User: Which surface of the target, a TIGR02444 family protein from Gammaproteobacteria, is the site for this 92-residue minibinder?

Target: MISLTDYALELYQQPEVQGCCLSLQDEYGIDVPYALFLCWYGACVGDLPEALGSKTLAHSQSLSQQVIRPLRAARRWMKEGWQAQPELRERIKAAELKAELALLKELESMAAPWIEQPTASGSQQSIRNNLCGYGGLFAPAIPDARWQVLLSSAPQLPASV

Starting binder: MSEEEAFDAFLRLAEKFSDKYGALSTDELYRIFRSSGDPADLFRFMFHLMRDIILNLDLLDSDDREAFIALLRYFAENYGSGFFAFLLDRFD

Modelled complex:
Amino acid sequence: MISLTDYALELYQQPEVQGCCLSLQDEYGIDVPYALFLCWYGACVGDLPEALGSKTLAHSQSLSQQVIRPLRAARRWMKEGWQAQPELRERIKAAELKAELALLKELESMAAPWIEQPTASGSQQSIRNNLCGYGGLFAPAIPDARWQVLLSSAPQLPASV
Amino acid sequence: MSEEEAFDAFLRLAEKFSDKYGALSTDELYRIFRSSGDPADLFRFMFHLMRDIILNLDLLDSDDREAFIALLRYFAENYGSGFFAFLLDRFD
Repeated sequence: MISLTDYALELYQQPEVQGCCLSLQDEYGIDVPYALFLCWYGACVGDLPEALGSKTLAHSQSLSQQVIRPLRAARRWMKEGWQAQPELRERIKAAELKAELALLKELESMAAPWIEQPTASGSQQSIRNNLCGYGGLFAPAIPDARWQVLLSSAPQLPASV
Repeated sequence: MSEEEAFDAFLRLAEKFSDKYGALSTDELYRIFRSSGDPADLFRFMFHLMRDIILNLDLLDSDDREAFIALLRYFAENYGSGFFAFLLDRFD
């Protein structure tokens, strides 16, 4: 089974996916690592169980709000606002990336006890179900059609090499 | 930056920063560099390299940083893809 980190890389390296994710982040406030986790789980395992969904969503929201978004904000502001400290800004960039990678690894680890079925249980429909379920939690709800670029680009088979 | 200069930077940065790609032969790295028919290998390489550079700050000097930025600009010009502009925005 492909790792979440490798799956996320394969999906996010596509320009259309980047545009879709950034637009949804700016308009609705989605957490991109969590959306990629939902795709991965749908592709490799299936529909996200309610208990796992609640646990992973809470974890992702907490780390995004308390760590990742503050680091991103600092990184972006420092580029122009604190040009005298470029070495410090490099460390902020590294911390932001490390936090994102740690979140992905933790989400995968949280899912491991729930992976009881053969990998053939994953499907494109499960990816859709997981993303649309996530979008339904927002106010206003994210229209299902907004996930279409991500769904069209998501690998249905494990990425090679 | 010329193609020769770009490949020299590509090779040097991979050897210095990337566990995954630094062990590949020069011929293998050149095939990735020249992925004109399937840019996905190059996109994957450059994203992994950026990640490895950011995670290995103790090795990063100003010449390495400038070389990677120049390499991203080289590929942005040659592929017309938003992917390399996105990497520039994240890295620079």

Reply: The site is helical, joining target residues from L9 to L22 with others from R75 to L101. It mixes nonpolar side chains with many charged ones. Every structure and binding verdict here comes from computation, not from measurement. The starting binder has no reliably predicted position on the target. It is the first parent, meaning the best design so far, from which a mutant is made and against which it is judged.

User: Is the combination F43M, R51E, S81L and F86L bad news for binding?

Reply: Yes, it is predicted to be bad news. These substitutions sit in binder helix 3 (43 and 51), a loop (81) and helix 5 (86). Neither design docks convincingly, so contacts cannot explain the decline. The parent stays.

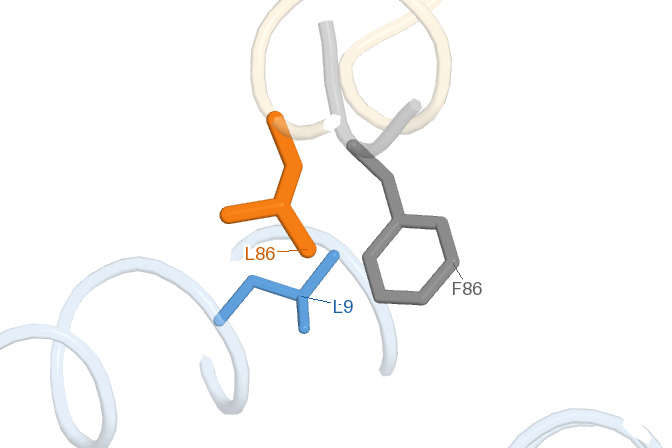
F86L near target L9, with the old binder laid onto the new pose; the old side chain is gray, the new one orange and the target blue. These views use one predicted model apiece and draw its polar contacts as dashes; the discussion ignores those that don't recur across predictions.

User: With A40R, L57Q, N78K and F86I, would you call the binder stronger or weaker?

Reply: Far stronger, by prediction, and it now has a well-defined pose. Binder R40 in helix 3 forms a salt bridge with target E16, which alanine could not do. Loop residue Q57 lies against target E90, R91 and A94, a largely polar patch that plausibly suits glutamine. Binder I86 meets target Q18 and L22, while K78 in helix 4 makes no lasting contact. This mutant alone cannot apportion the credit, and all four substitutions pass into the new parent.

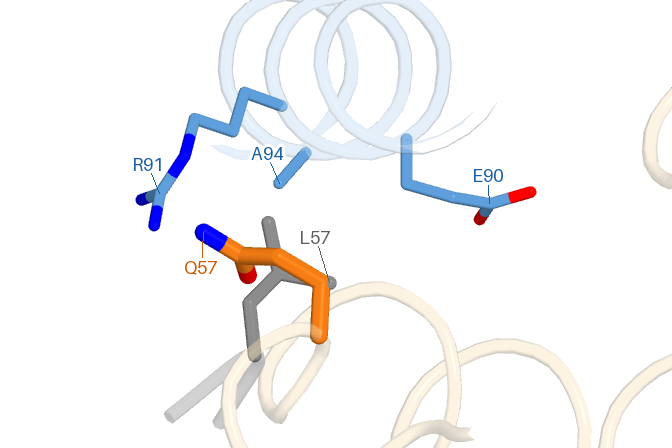
L57Q with target E90, R91 and A94.

User: Could L55A cost the binder some of its grip?

Reply: Yes, the predicted grip loosens greatly. Binder L55 in helix 3 nestles against target L97, K98 and L101. Alanine is probably too short to reach these leucines and the lysine's hydrocarbon stem, and the mutant has no dependable pose. L55 stays.

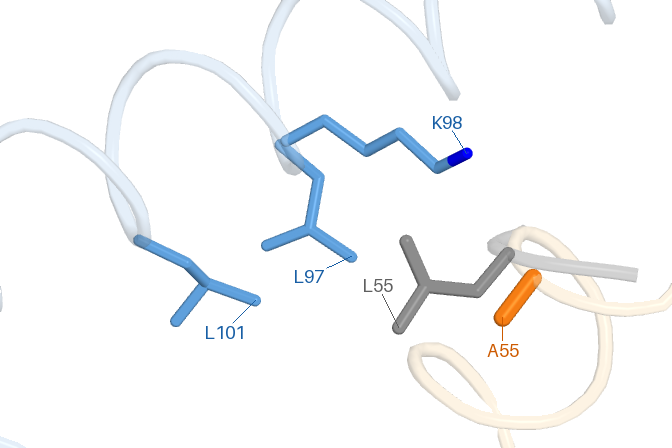
L55A with target L97, K98 and L101.

User: With L55Y, would the binder hold on more firmly?

Reply: No, much less firmly in the model. Tyrosine still meets target L97, K98 and L101, but the bridge from binder R40 to target E16 disappears. Perhaps the bulky ring shifts the helix. Together with alanine, it suggests a patch sized for leucine, which is kept.

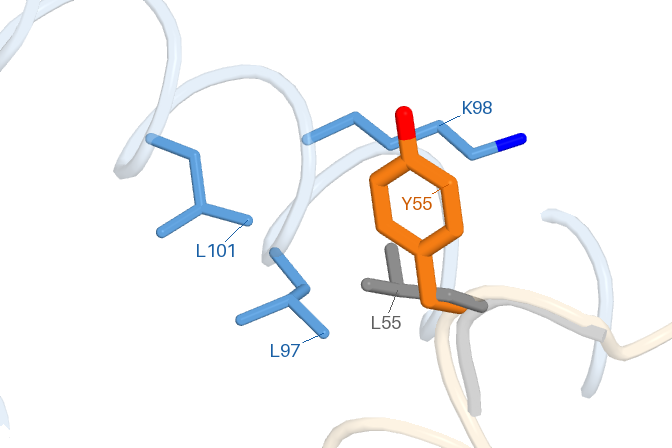
L55Y with target L97, K98 and L101.

User: Does the F91K mutant bind less or more avidly than the parent?

Reply: Far less avidly, the prediction says. Binder F91 in helix 5 makes a backbone hydrogen bond to target K93, whereas the mutant cannot be placed with confidence. Lysine has the same backbone, so the ring may matter for holding that segment in position. The substitution is dropped.

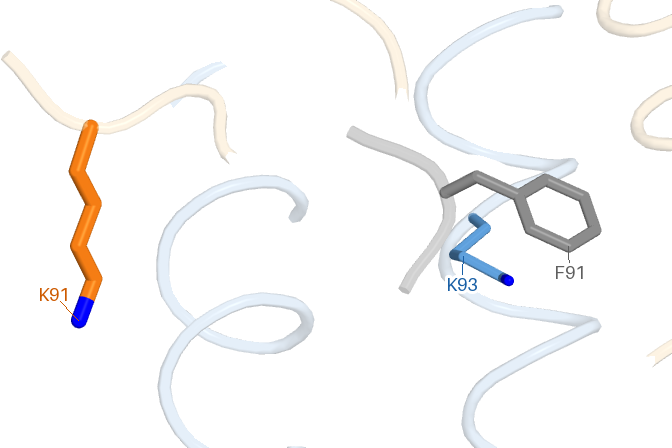
F91K near target K93, with the mutant laid onto the parent's pose.

User: Should D8E, F43Q, R51L and R90K go into affinity maturation together?

Reply: No, the set is predicted to undermine binding. Binder position 8, in helix 1, has no steady contact either way, and L51 meets target L9 and L97 as R51 does. Binder F43 rests on target P15, while its replacement only grazes target Q13. Binder R90 in helix 5 bridges to target E96 and E100, while lysine merely brushes target K93. Binder R40, F83 and I86 also lose target E16, Q18 and L22, respectively. Blame cannot be assigned to one substitution, and none is kept.

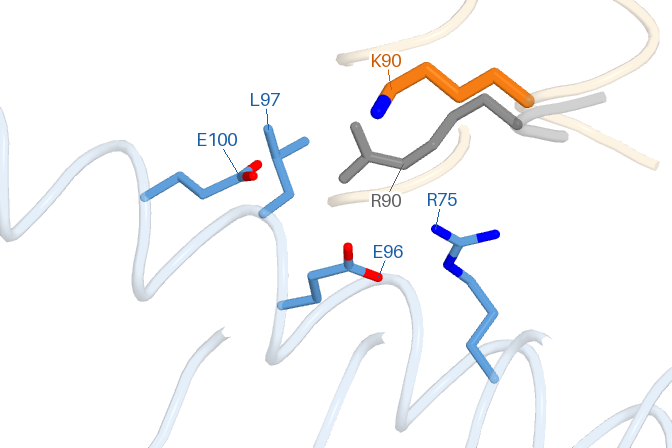
R90K with target R75, E96, L97 and E100.

User: Is F43N bad news for binding?

Reply: Yes, modelled binding weakens. The binder's phenylalanine lies against target P15, a favorable pairing of rings, while asparagine only skims target Q13 and P15. A small polar group seems a poor cover for proline, so F43 remains.

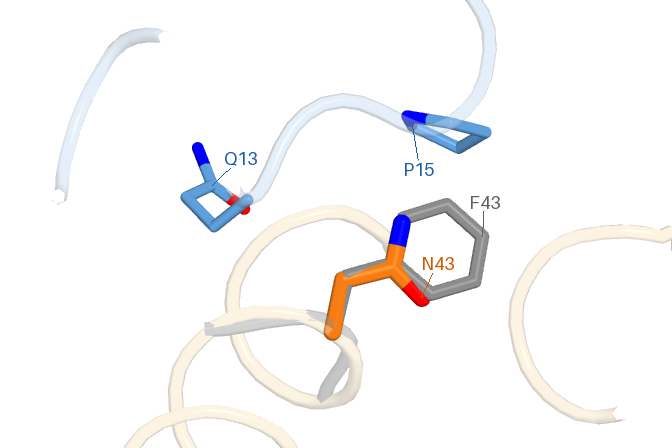
F43N with target Q13 and P15.

User: Would D61T give a stronger or weaker binder?

Reply: Stronger, as computed. Neither aspartate nor threonine at this binder loop position keeps contact with the target, so the contacts do not explain the gain. Removing a negative charge or altering the loop's shape might help, but that is conjecture. D61T joins the parent.

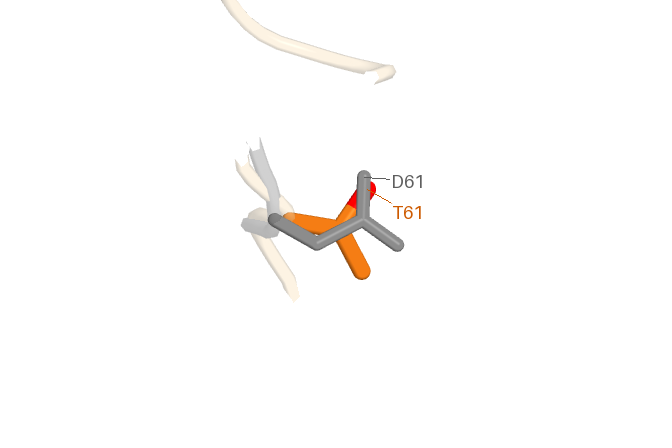
D61T, with no target residue close enough to be drawn.

User: Could I86F cost some grip?

Reply: Yes, the modelled grip loosens sharply. Restoring the starting phenylalanine keeps target Q18 and L22 and adds target Y12, and binder D89 gains a backbone hydrogen bond to target R75. However, binder R40 and D58 lose their salt bridges to target E16 and R91, and binder L55 loses target L101. The larger ring may gain local contact by displacing the rest of the interface. I86 stays, and this reversal suggests that it contributes to the earlier joint gain.

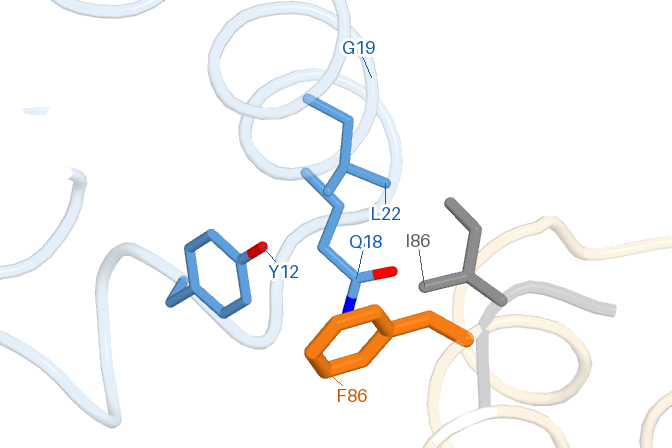
I86F with target Y12, Q18, G19 and L22.

User: Would F91L make the binder hold on more firmly?

Reply: No, it is expected to hold far less firmly. The parent's pose, with its backbone hydrogen bond to target K93, gives way to an uncertain placement. Leucine is uncharged and hydrophobic, so charge is unlikely to be the whole story for F91K. The parent is unchanged.

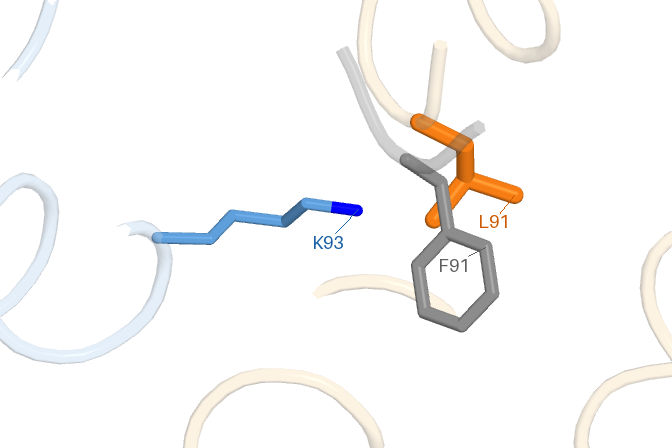
F91L with target K93.

User: Does F91N bind less or more avidly than the parent?

Reply: Much less avidly, by prediction. Again no clear pose emerges to support the bond to target K93. Charged, aliphatic and polar replacements all fare badly, suggesting that the ring's size or shape matters, though a backbone contact alone does not explain why. Binder F91 is retained.

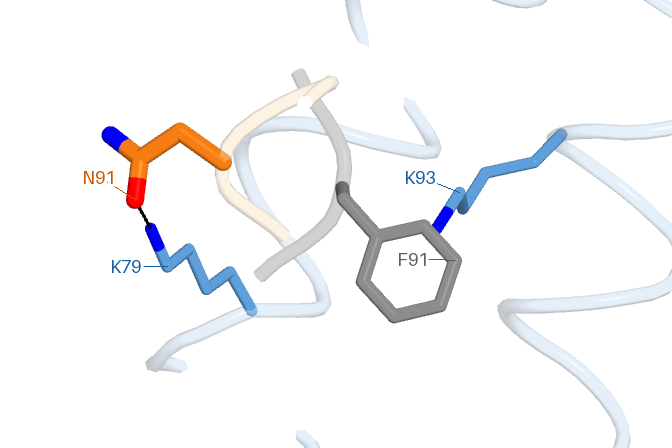
F91N with target K79 and K93.

User: Should R44T, I86V, R90Y and D92S go into affinity maturation?

Reply: No, together they severely undermine predicted binding. In binder helix 3, T44 loses arginine's salt bridge to target E10, though it stays against target Q13 and hydrogen-bonds to it. The shorter binder V86 hardly reaches target Q18 and L22. Binder Y90 leans on target R75 and K93 instead of pairing with target E96 and E100. At the binder's tip, S92 keeps the backbone bond to target R89 but loses the bridge to target K79, which binder D89 takes up. Lost charge pairs and thinner packing may both contribute, and the set is dropped.

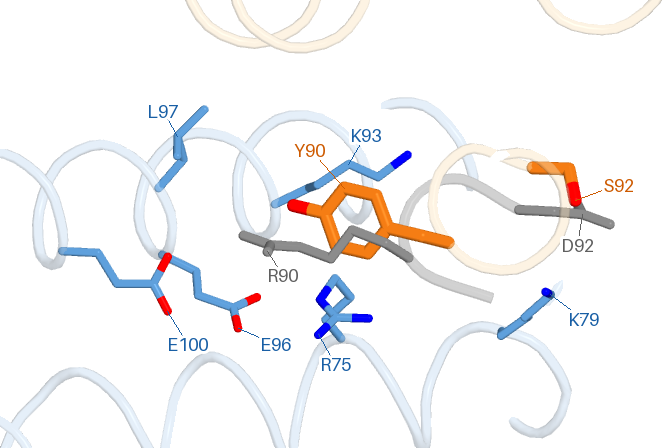
R90Y and D92S with target R75, K79, K93, E96, L97 and E100.

User: Is R90K on its own bad news?

Reply: Yes, very bad news for computed binding. Binder R90 bridges to target E96 and E100 despite the like charge of target R75 nearby. Lysine makes neither bridge and only grazes that arginine. Binder R40, R51 and Q57 also lose target E16, L97 and R91, respectively. Positive charge alone seems insufficient, and arginine's reach and broad hydrogen-bonding head probably matter. Binder R90 stays.

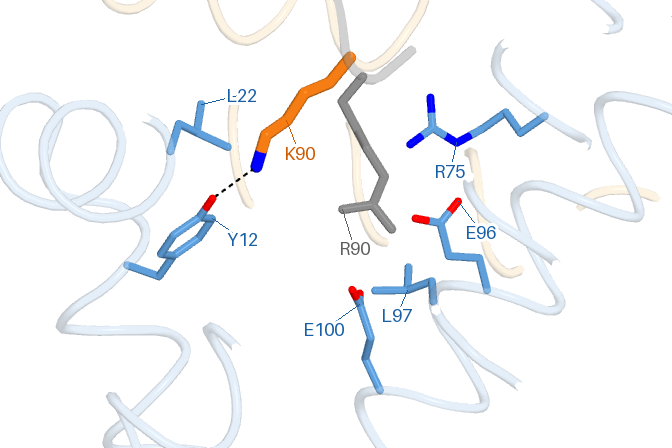
R90K with target Y12, L22, R75, E96, L97 and E100.

User: Would you call the R44L mutant stronger or weaker?

Reply: Stronger, in the prediction. Leucine gives up the salt bridge to target E10 but still rests on target Q13. Binder F43 and F47 now reach target Q18, and binder H48 hydrogen-bonds to target Q13, while binder F83 and I86 lose target Q18 and L22, respectively. Helix 3 may settle in more snugly, outweighing those losses. R44L is carried forward.

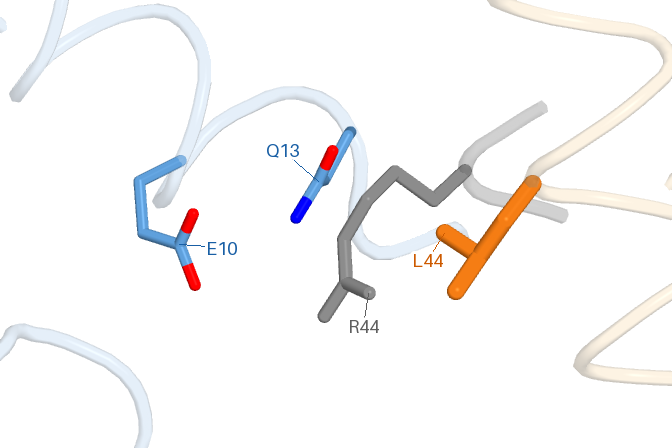
R44L with target E10 and Q13.

User: Could F47M cost the binder some grip?

Reply: Yes, a great deal of its predicted grip. Binder F47 in helix 3 spans target L9, Y12, Q13 and Q18, and with methionine no trustworthy pose remains. A flexible chain, although hydrophobic, probably cannot replace that broad, rigid face. F47 is kept.

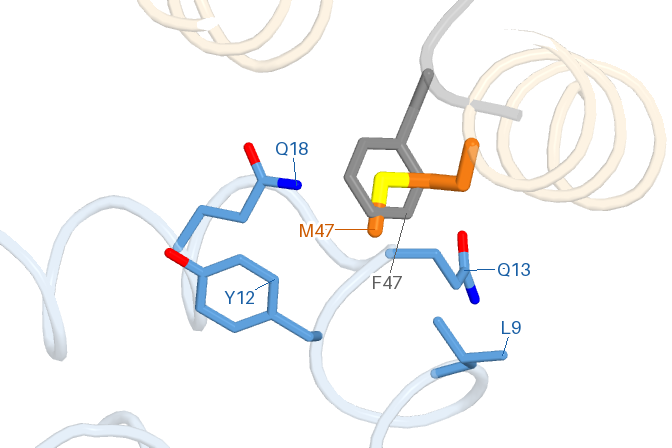
F47M with target L9, Y12, Q13 and Q18.

User: With R40A, R51Q, F83W and R90E, would the binder hold on more firmly?

Reply: No, far less firmly as modelled, and its placement becomes uncertain. In the parent, binder R40 and R90 pair with target E16 and E96, binder R51 lies along target L9 and L97, and binder F83 covers target P15 and E16. Alanine cannot form a salt bridge, and glutamate could repel target E96, but no single cause is isolated. The parent stands.

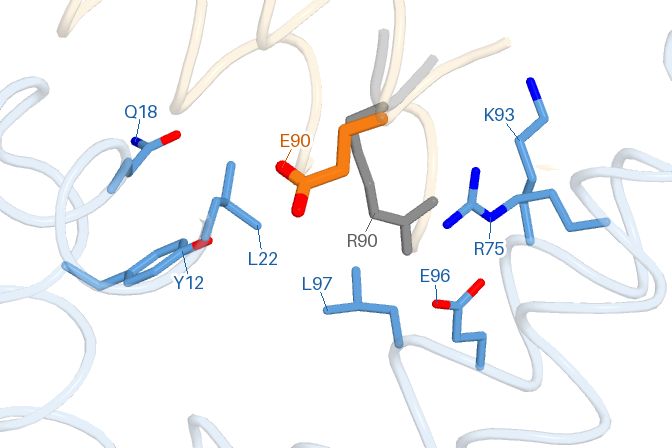
R90E near target Y12, Q18, L22, R75, K93, E96 and L97, with the mutant laid onto the parent's pose.

User: Which design is best overall?

Reply: The one carrying A40R, R44L, L57Q, D61T, N78K and F86I. It is predicted to bind far better than the start, with a confidently modelled interface.

Final binder: MSEEEAFDAFLRLAEKFSDKYGALSTDELYRIFRSSGDPRDLFLFMFHLMRDIILNQDLLTSDDREAFIALLRYFAEKYGSGFFAILLDRFD

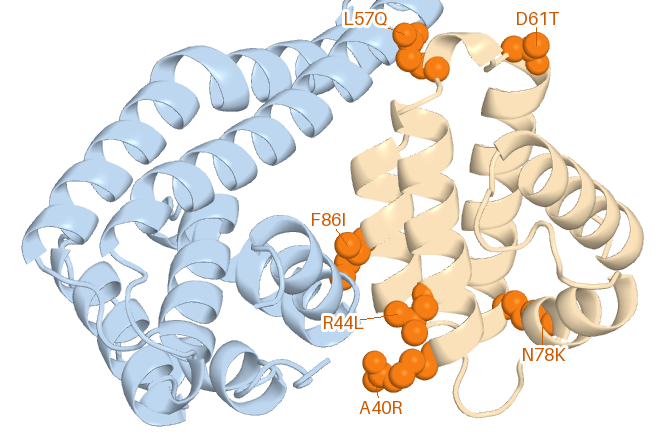
The whole final complex, with the target pale blue, the binder pale orange and the side chains that differ from the start as orange spheres.

User: What does this target want from a binder?

Reply: The predictions favor closely fitted nonpolar side chains along binder helix 3: aromatic rings at 43 and 47 over the target stretch from L9 to Q18, leucine at 44 against target Q13, and leucine at 55 against target L97, K98 and L101. In binder helix 5, they favor isoleucine at 86 and phenylalanine at 91, and in the loop, threonine over aspartate at 61.

Around that packing, they favor binder arginines at 40 and 90, facing target E16 and E96. The final model also pairs binder D58, R65 and D92 with target R91, E90 and K79, respectively, though none of these is tested alone.

They argue against shrinking or enlarging binder L55, making 43 small and polar, replacing the rings at 47 or 91, restoring phenylalanine at 86, or treating lysine as equivalent to arginine at 90. Judge each substitution across the whole interface, since predicted binding can fall when a local contact is added and rise when a salt bridge is given up.